The site on the putative septation protein SpoVG poses a mixed chemical problem. Its strands display hydrophobic and aromatic side chains among arginines, lysines and an aspartate, so a binder has to cover greasy surface without leaving charged groups buried and unpaired. The binder here is a helical minibinder of 84 residues. All structures and binding outcomes below are computed, not measured.

Target sequence: MKFTDVRIRRIQNQNRLRAVASVTIDDAFVIHEIRVIEGARGIFVAMPSRKNKYGVYKDVAHPINQETRAEIERVVLAEFNKQEAEAEQEKHEEAVEEKAEAEEAKEGEEKKEE

Starting design: NRTLRNILRLYYYLRRRGVPRRYQRRMRRIVRRARRRPTIRVLNDALDVIADIAAAGGYSVEIDRFATARFFLLDDALQALKAQ

Each trial makes one or more mutations in the binder and is compared with the working design, meaning the best one so far.

Q: What does F71W+D76W do to the starting design?

A: It brings a large predicted loss. In the binder's fourth helix, F71 rests against target R16, I37 and F44, while D76 forms a salt bridge with target K51 and a hydrogen bond with target Y57. The variant cannot be placed reliably on the target. Tryptophan may crowd the first site and cannot keep the salt bridge at the second, but the two effects are not separated.

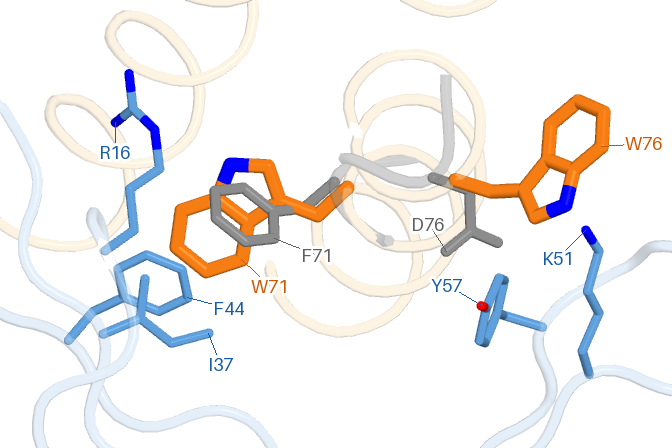
F71W+D76W laid onto the earlier pose, with old side chains gray, new ones orange, and target R16, I37, F44, K51 and Y57 blue. The close-ups each come from a single predicted structure, whose polar contacts are dashed; only those that persist from model to model count as bonds in the text.

Q: How does A55W+L73M fare?

A: It is far inferior by the score. Binder A55, in the third helix, lies against target G42, and binder L73, in the fourth, touches target Y57. No dependable complex emerges for the variant. Alanine facing glycine allows a very close approach, which tryptophan would plausibly block, though the methionine may also contribute.

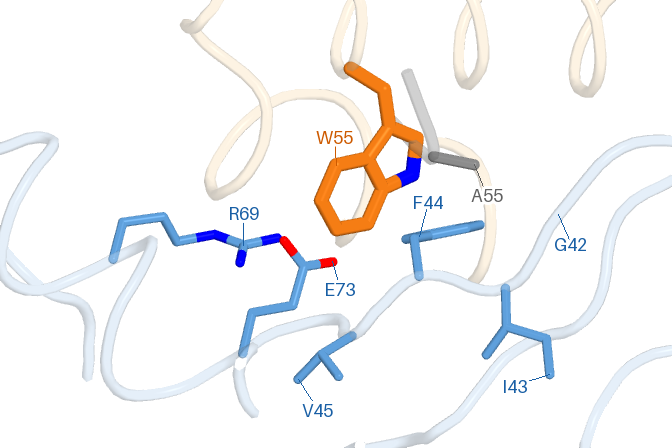
A55W laid onto the earlier pose, near target G42, I43 and F44.

Q: What follows from D48L alone?

A: A large predicted loss follows. D48, in the binder's third helix, pairs its charge with target R16 and touches target A40. With leucine there, the binding arrangement becomes uncertain. Leucine has a similar branched shape but no charge, so this single mutation suggests that the arginine needs its acidic partner.

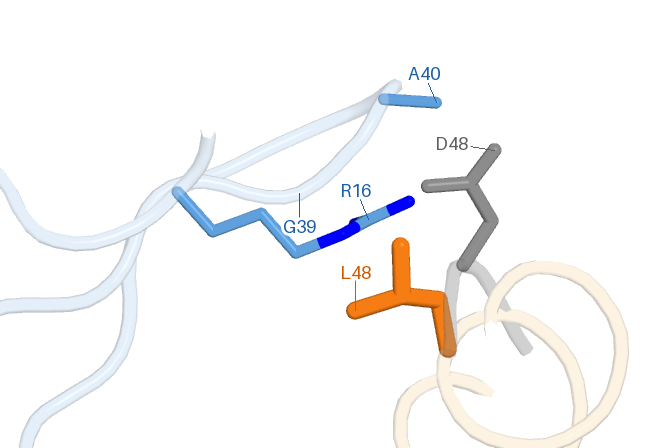
D48L overlaid on the earlier pose, with target R16, G39 and A40.

Q: How does L47E+L73M compare with the working design?

A: The score places it far below. L47, in the binder's third helix, leans on target R16, and binder L73 on target Y57; the new contacts cannot be trusted. Glutamate might seem a natural partner for arginine, but arginine also has a hydrocarbon stem that leucine may cover better. L73M is again untested alone, so its share is unknown.

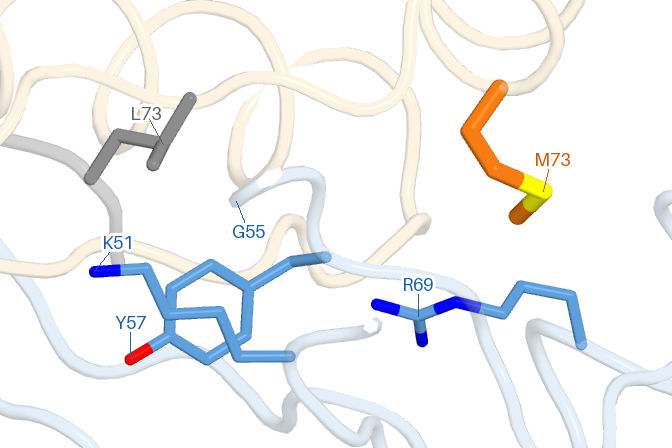
L73M overlaid on the earlier pose, with target K51, G55 and Y57.

Q: What is the effect of L47I+A51L?

A: The predicted loss is large. These third-helix positions meet target R16 and F44 respectively, and the variant finds no convincing placement. Both mutations keep hydrophobic character, which points to shape as the problem: isoleucine branches closer to the backbone, and leucine needs much more room than alanine.

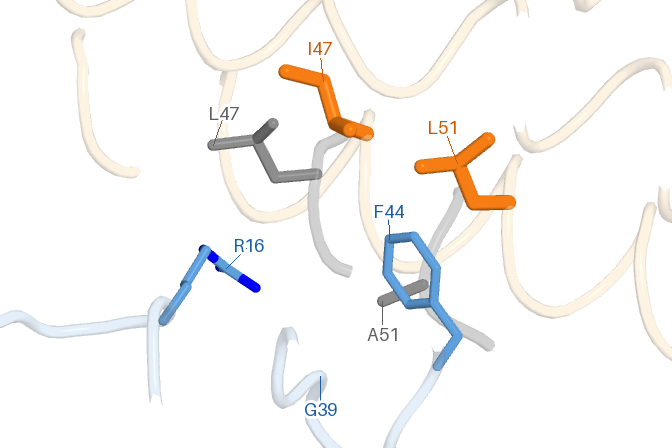
L47I+A51L set on the earlier pose, beside target R16, G39 and F44.

Q: What happens with A69G+K82L?

A: This pair is far inferior by the score. In the binder's fourth helix, A69 touches target Y57, whereas K82 has no lasting partner. The variant's position on the target is unresolved. Glycine removes the contacting methyl group and tends to loosen helices, a possible cause, although an effect of K82L cannot be excluded.

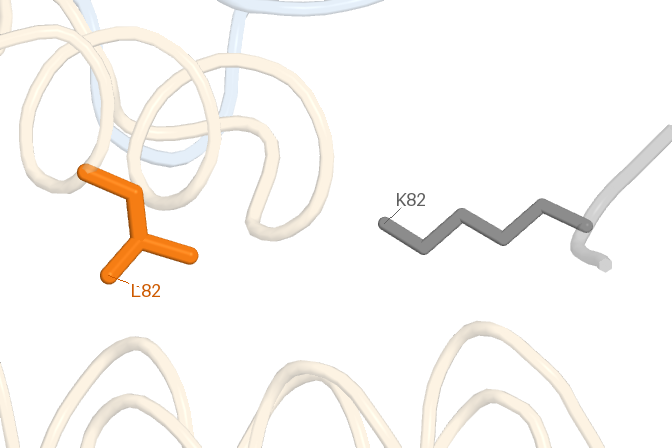
K82L set on the earlier pose, with no target residue near enough to draw.

Q: Where does G58S leave the design?

A: It is about level by the score, and the mutation is not kept. G58, in a binder loop, only grazes target Q66, and serine makes no persistent contact. The position appears to contribute little with either residue.

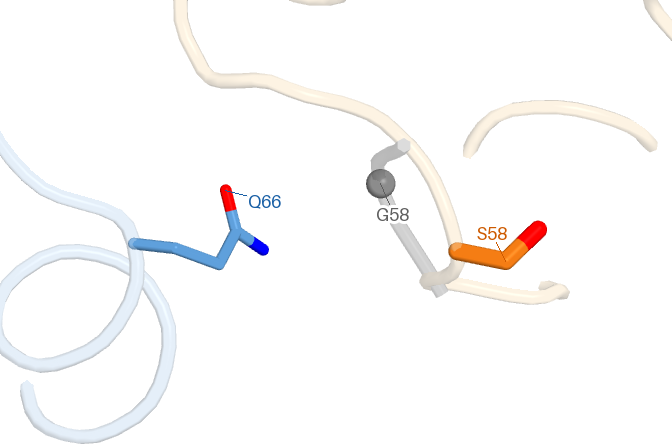
G58S with target Q66.

Q: What does T68E bring?

A: It brings a predicted gain. T68, in the binder's fourth helix, only brushes target A46 and M47. The longer glutamate lies against A46, hydrogen-bonds to the M47 backbone and forms a salt bridge with target R69. These contacts seem to outweigh both the nearby negative charge of target D59 and a lost contact between binder D48 and target A40. T68E enters the working design.

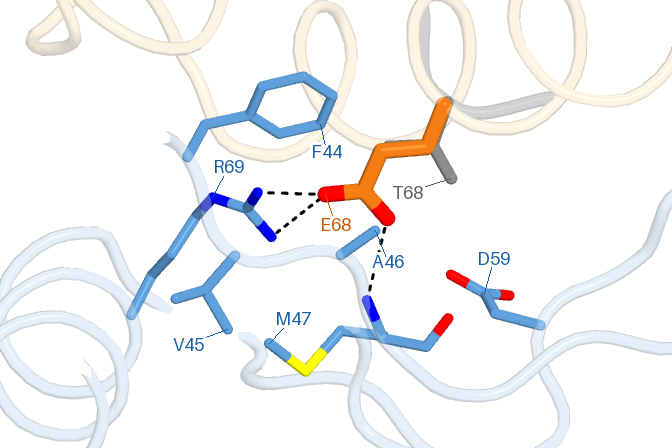
T68E among target A46, M47, D59 and R69.

Q: How does V61I+E68I fare on that background?

A: It is superior by the score. In the binder's fourth helix, V61 touches target N65 and Q66, with a backbone hydrogen bond to Q66. I61 lacks that bond but extends the packing to target R69. Binder I68 trades the glutamate's contacts for hydrophobic contact with target F44, and binder R65 loses a hydrogen bond to target H62. Added nonpolar packing may explain the result, but neither mutation can be credited alone. Both are carried forward.

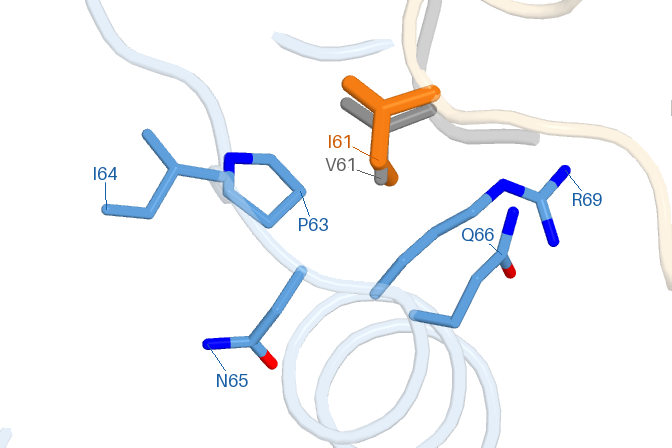
V61I beside target I64, N65, Q66 and R69.

Q: What comes of R2D+A51V?

A: The outcome is a large predicted loss. R2, in the binder's first helix, has no stable target contact in the working design, while binder A51 sits against target F44. No reliable binding mode is found. Valine may be too bulky here, as leucine may have been, but the charge reversal could matter too.

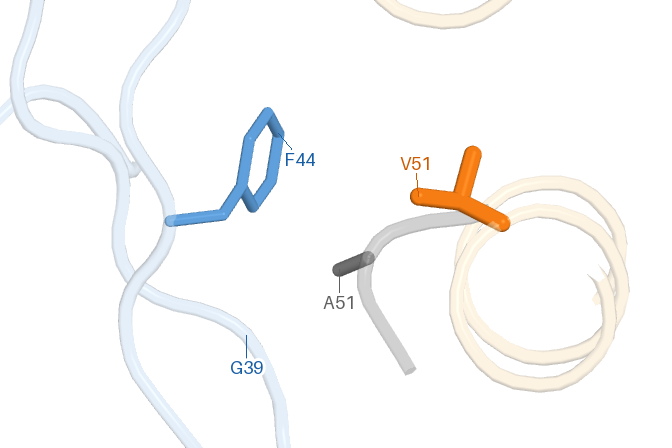
A51V placed on the earlier pose, with target G39 and F44.

Q: How does the design respond to L47F+F72S?

A: It becomes far inferior by the score. Binder L47 covers target R16, and F72, in the binder's fourth helix, spans target R35, I37, A46 and Y57. The modelled variant is too uncertain to read contacts from. Serine probably leaves that broad patch uncovered, and phenylalanine may fit poorly against the arginine.

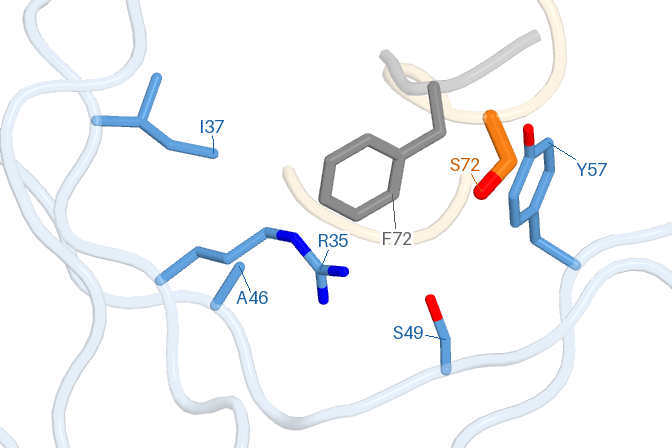
F72S placed on the earlier pose, with target R35, I37, A46 and Y57.

Q: What is the result of D64S+I68E?

A: The pair yields a predicted gain. In the binder's fourth helix, S64 still touches target R69 but gives up the aspartate's salt bridge. Binder position 68 leaves target F44 and, as glutamate, regains target A46, the M47 backbone and the bridge to R69, again near D59. Binder R65 recovers its hydrogen bond to target H62 while nearing the like charge of target K58. Perhaps one acid serves R69 better than two neighbouring ones, though D64S is not isolated. Both mutations join the working design.

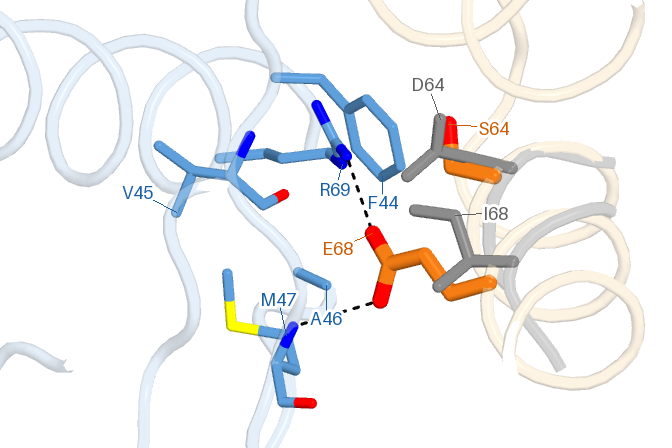
D64S+I68E with target F44, A46, M47 and R69.

Q: What does F71Y do?

A: The score is essentially unchanged, so the working design keeps F71. Tyrosine meets the same target residues, R16, I37 and F44. The shared ring apparently does the work, and the hydroxyl is tolerated without evident benefit.

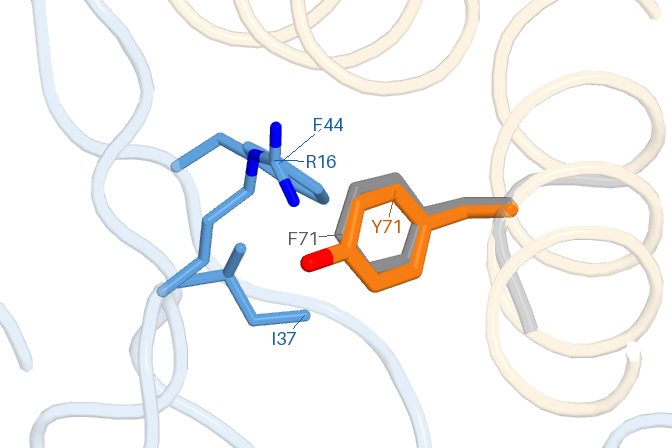
F71Y against target R16, I37 and F44.

Q: How does A55R+D76R turn out?

A: It ends in a large predicted loss. Binder A55 fits against target G42, and binder D76 engages target K51 and Y57; with the arginines, no credible complex is predicted. Likely causes are excess bulk beside the glycine and a positive charge facing the lysine, in unknown proportions.

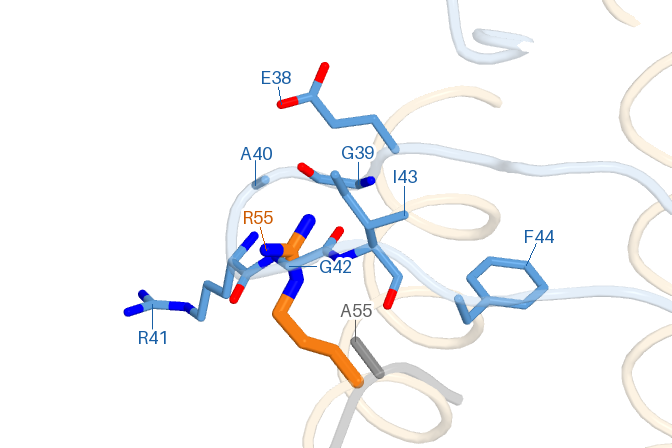
A55R superposed on the earlier pose, near target A40, R41, G42 and F44.

Q: What about A51G on its own?

A: It is inferior by the score. Alanine sits firmly against target F44, whereas glycine only skims target G39 and F44. Elsewhere, binder D48 regains target A40 and two like-charge approaches disappear, but that does not compensate. The methyl group seems useful for packing, for helix stability or for both.

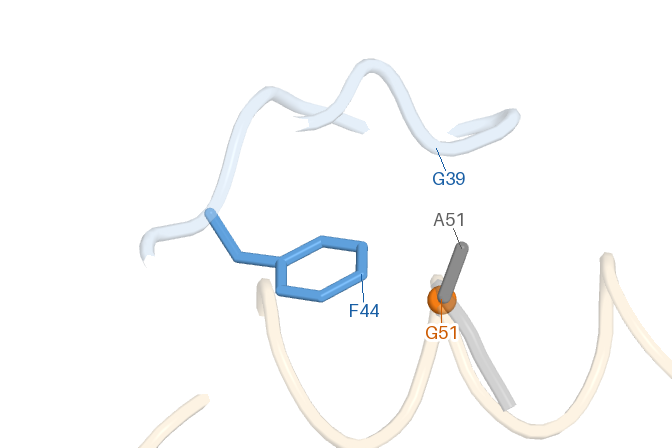
A51G with target G39 and F44.

Q: What does R22P+K82Y produce?

A: It produces a large predicted loss. R22, in the binder's second helix, has no regular target contact, and binder K82 only glances off target N15. The variant has no trustworthy placement, and the contacts do not explain why. Proline may disrupt the helix and with it the binder's fold.

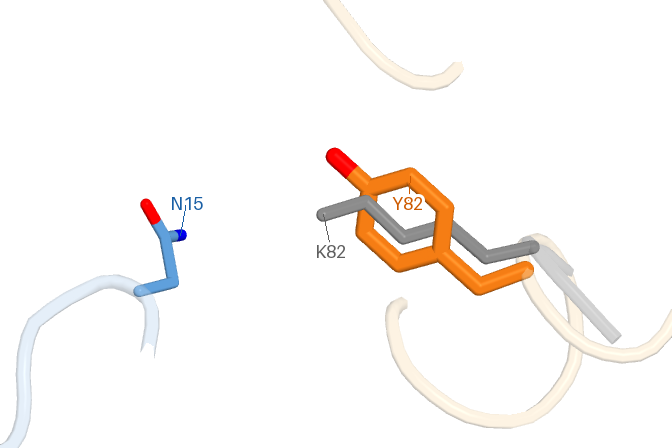
K82Y superposed on the earlier pose, near target N15.

Q: Where does A69Q+F72E stand?

A: By the score it is far inferior. Binder Q69 touches target Y57 just as alanine does. Binder E72 keeps Y57 and forms a salt bridge with target R35, but loses the ring's contacts with target I37, A46 and S49. Binder R65 also loses its hydrogen bond to target H62 and its proximity to target K58. A new charge pair seems a poor substitute for aromatic packing here, although A69Q may share the cost.

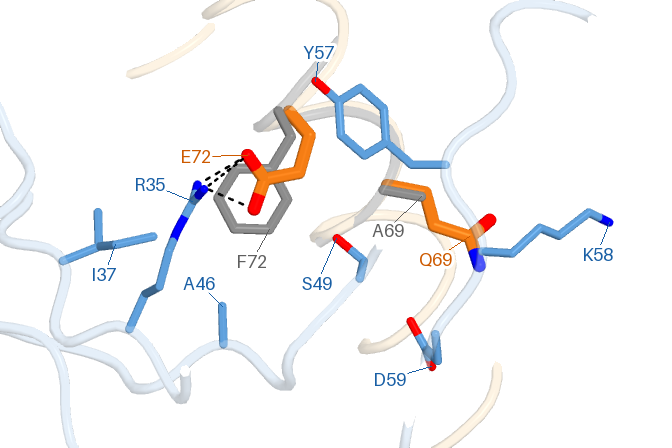
A69Q+F72E with target R35, I37, A46, S49 and Y57.

The best design overall carries V61I+D64S+T68E. It is far superior to the start by the score, and its interface is predicted with confidence.

Final design: NRTLRNILRLYYYLRRRGVPRRYQRRMRRIVRRARRRPTIRVLNDALDVIADIAAAGGYSIEISRFAEARFFLLDDALQALKAQ

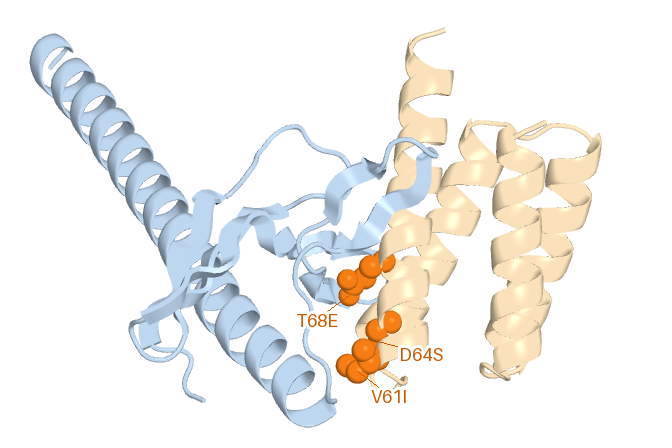
The whole final complex, with the target pale blue, the binder pale orange and the side chains that differ from the start as orange spheres.

The predictions favor an interface carried by the binder's third and fourth helices, with aromatic rings over the target's hydrophobic strands. Binder position 71 takes phenylalanine or tyrosine against target I37 and F44, and binder F72 covers target I37, A46 and Y57. Where the third helix passes close to target F44 and G42, alanines at binder positions 51 and 55 are favored. Binder L47 and I61 add aliphatic packing, on target R16 and around target Q66 respectively.

Around that packing, the predictions favor well-placed acids: binder D48 for target R16, binder D76 for target K51 and Y57, and binder E68 for target R69 and the M47 backbone, alongside serine at binder position 64. Single mutations support D48, A51 and E68 most directly. On the weaker evidence of paired mutations, the things to avoid in the binder are added bulk at 51 and 55, a small or charged residue at 72, loss of the acid at 76, and proline or glycine within its helices.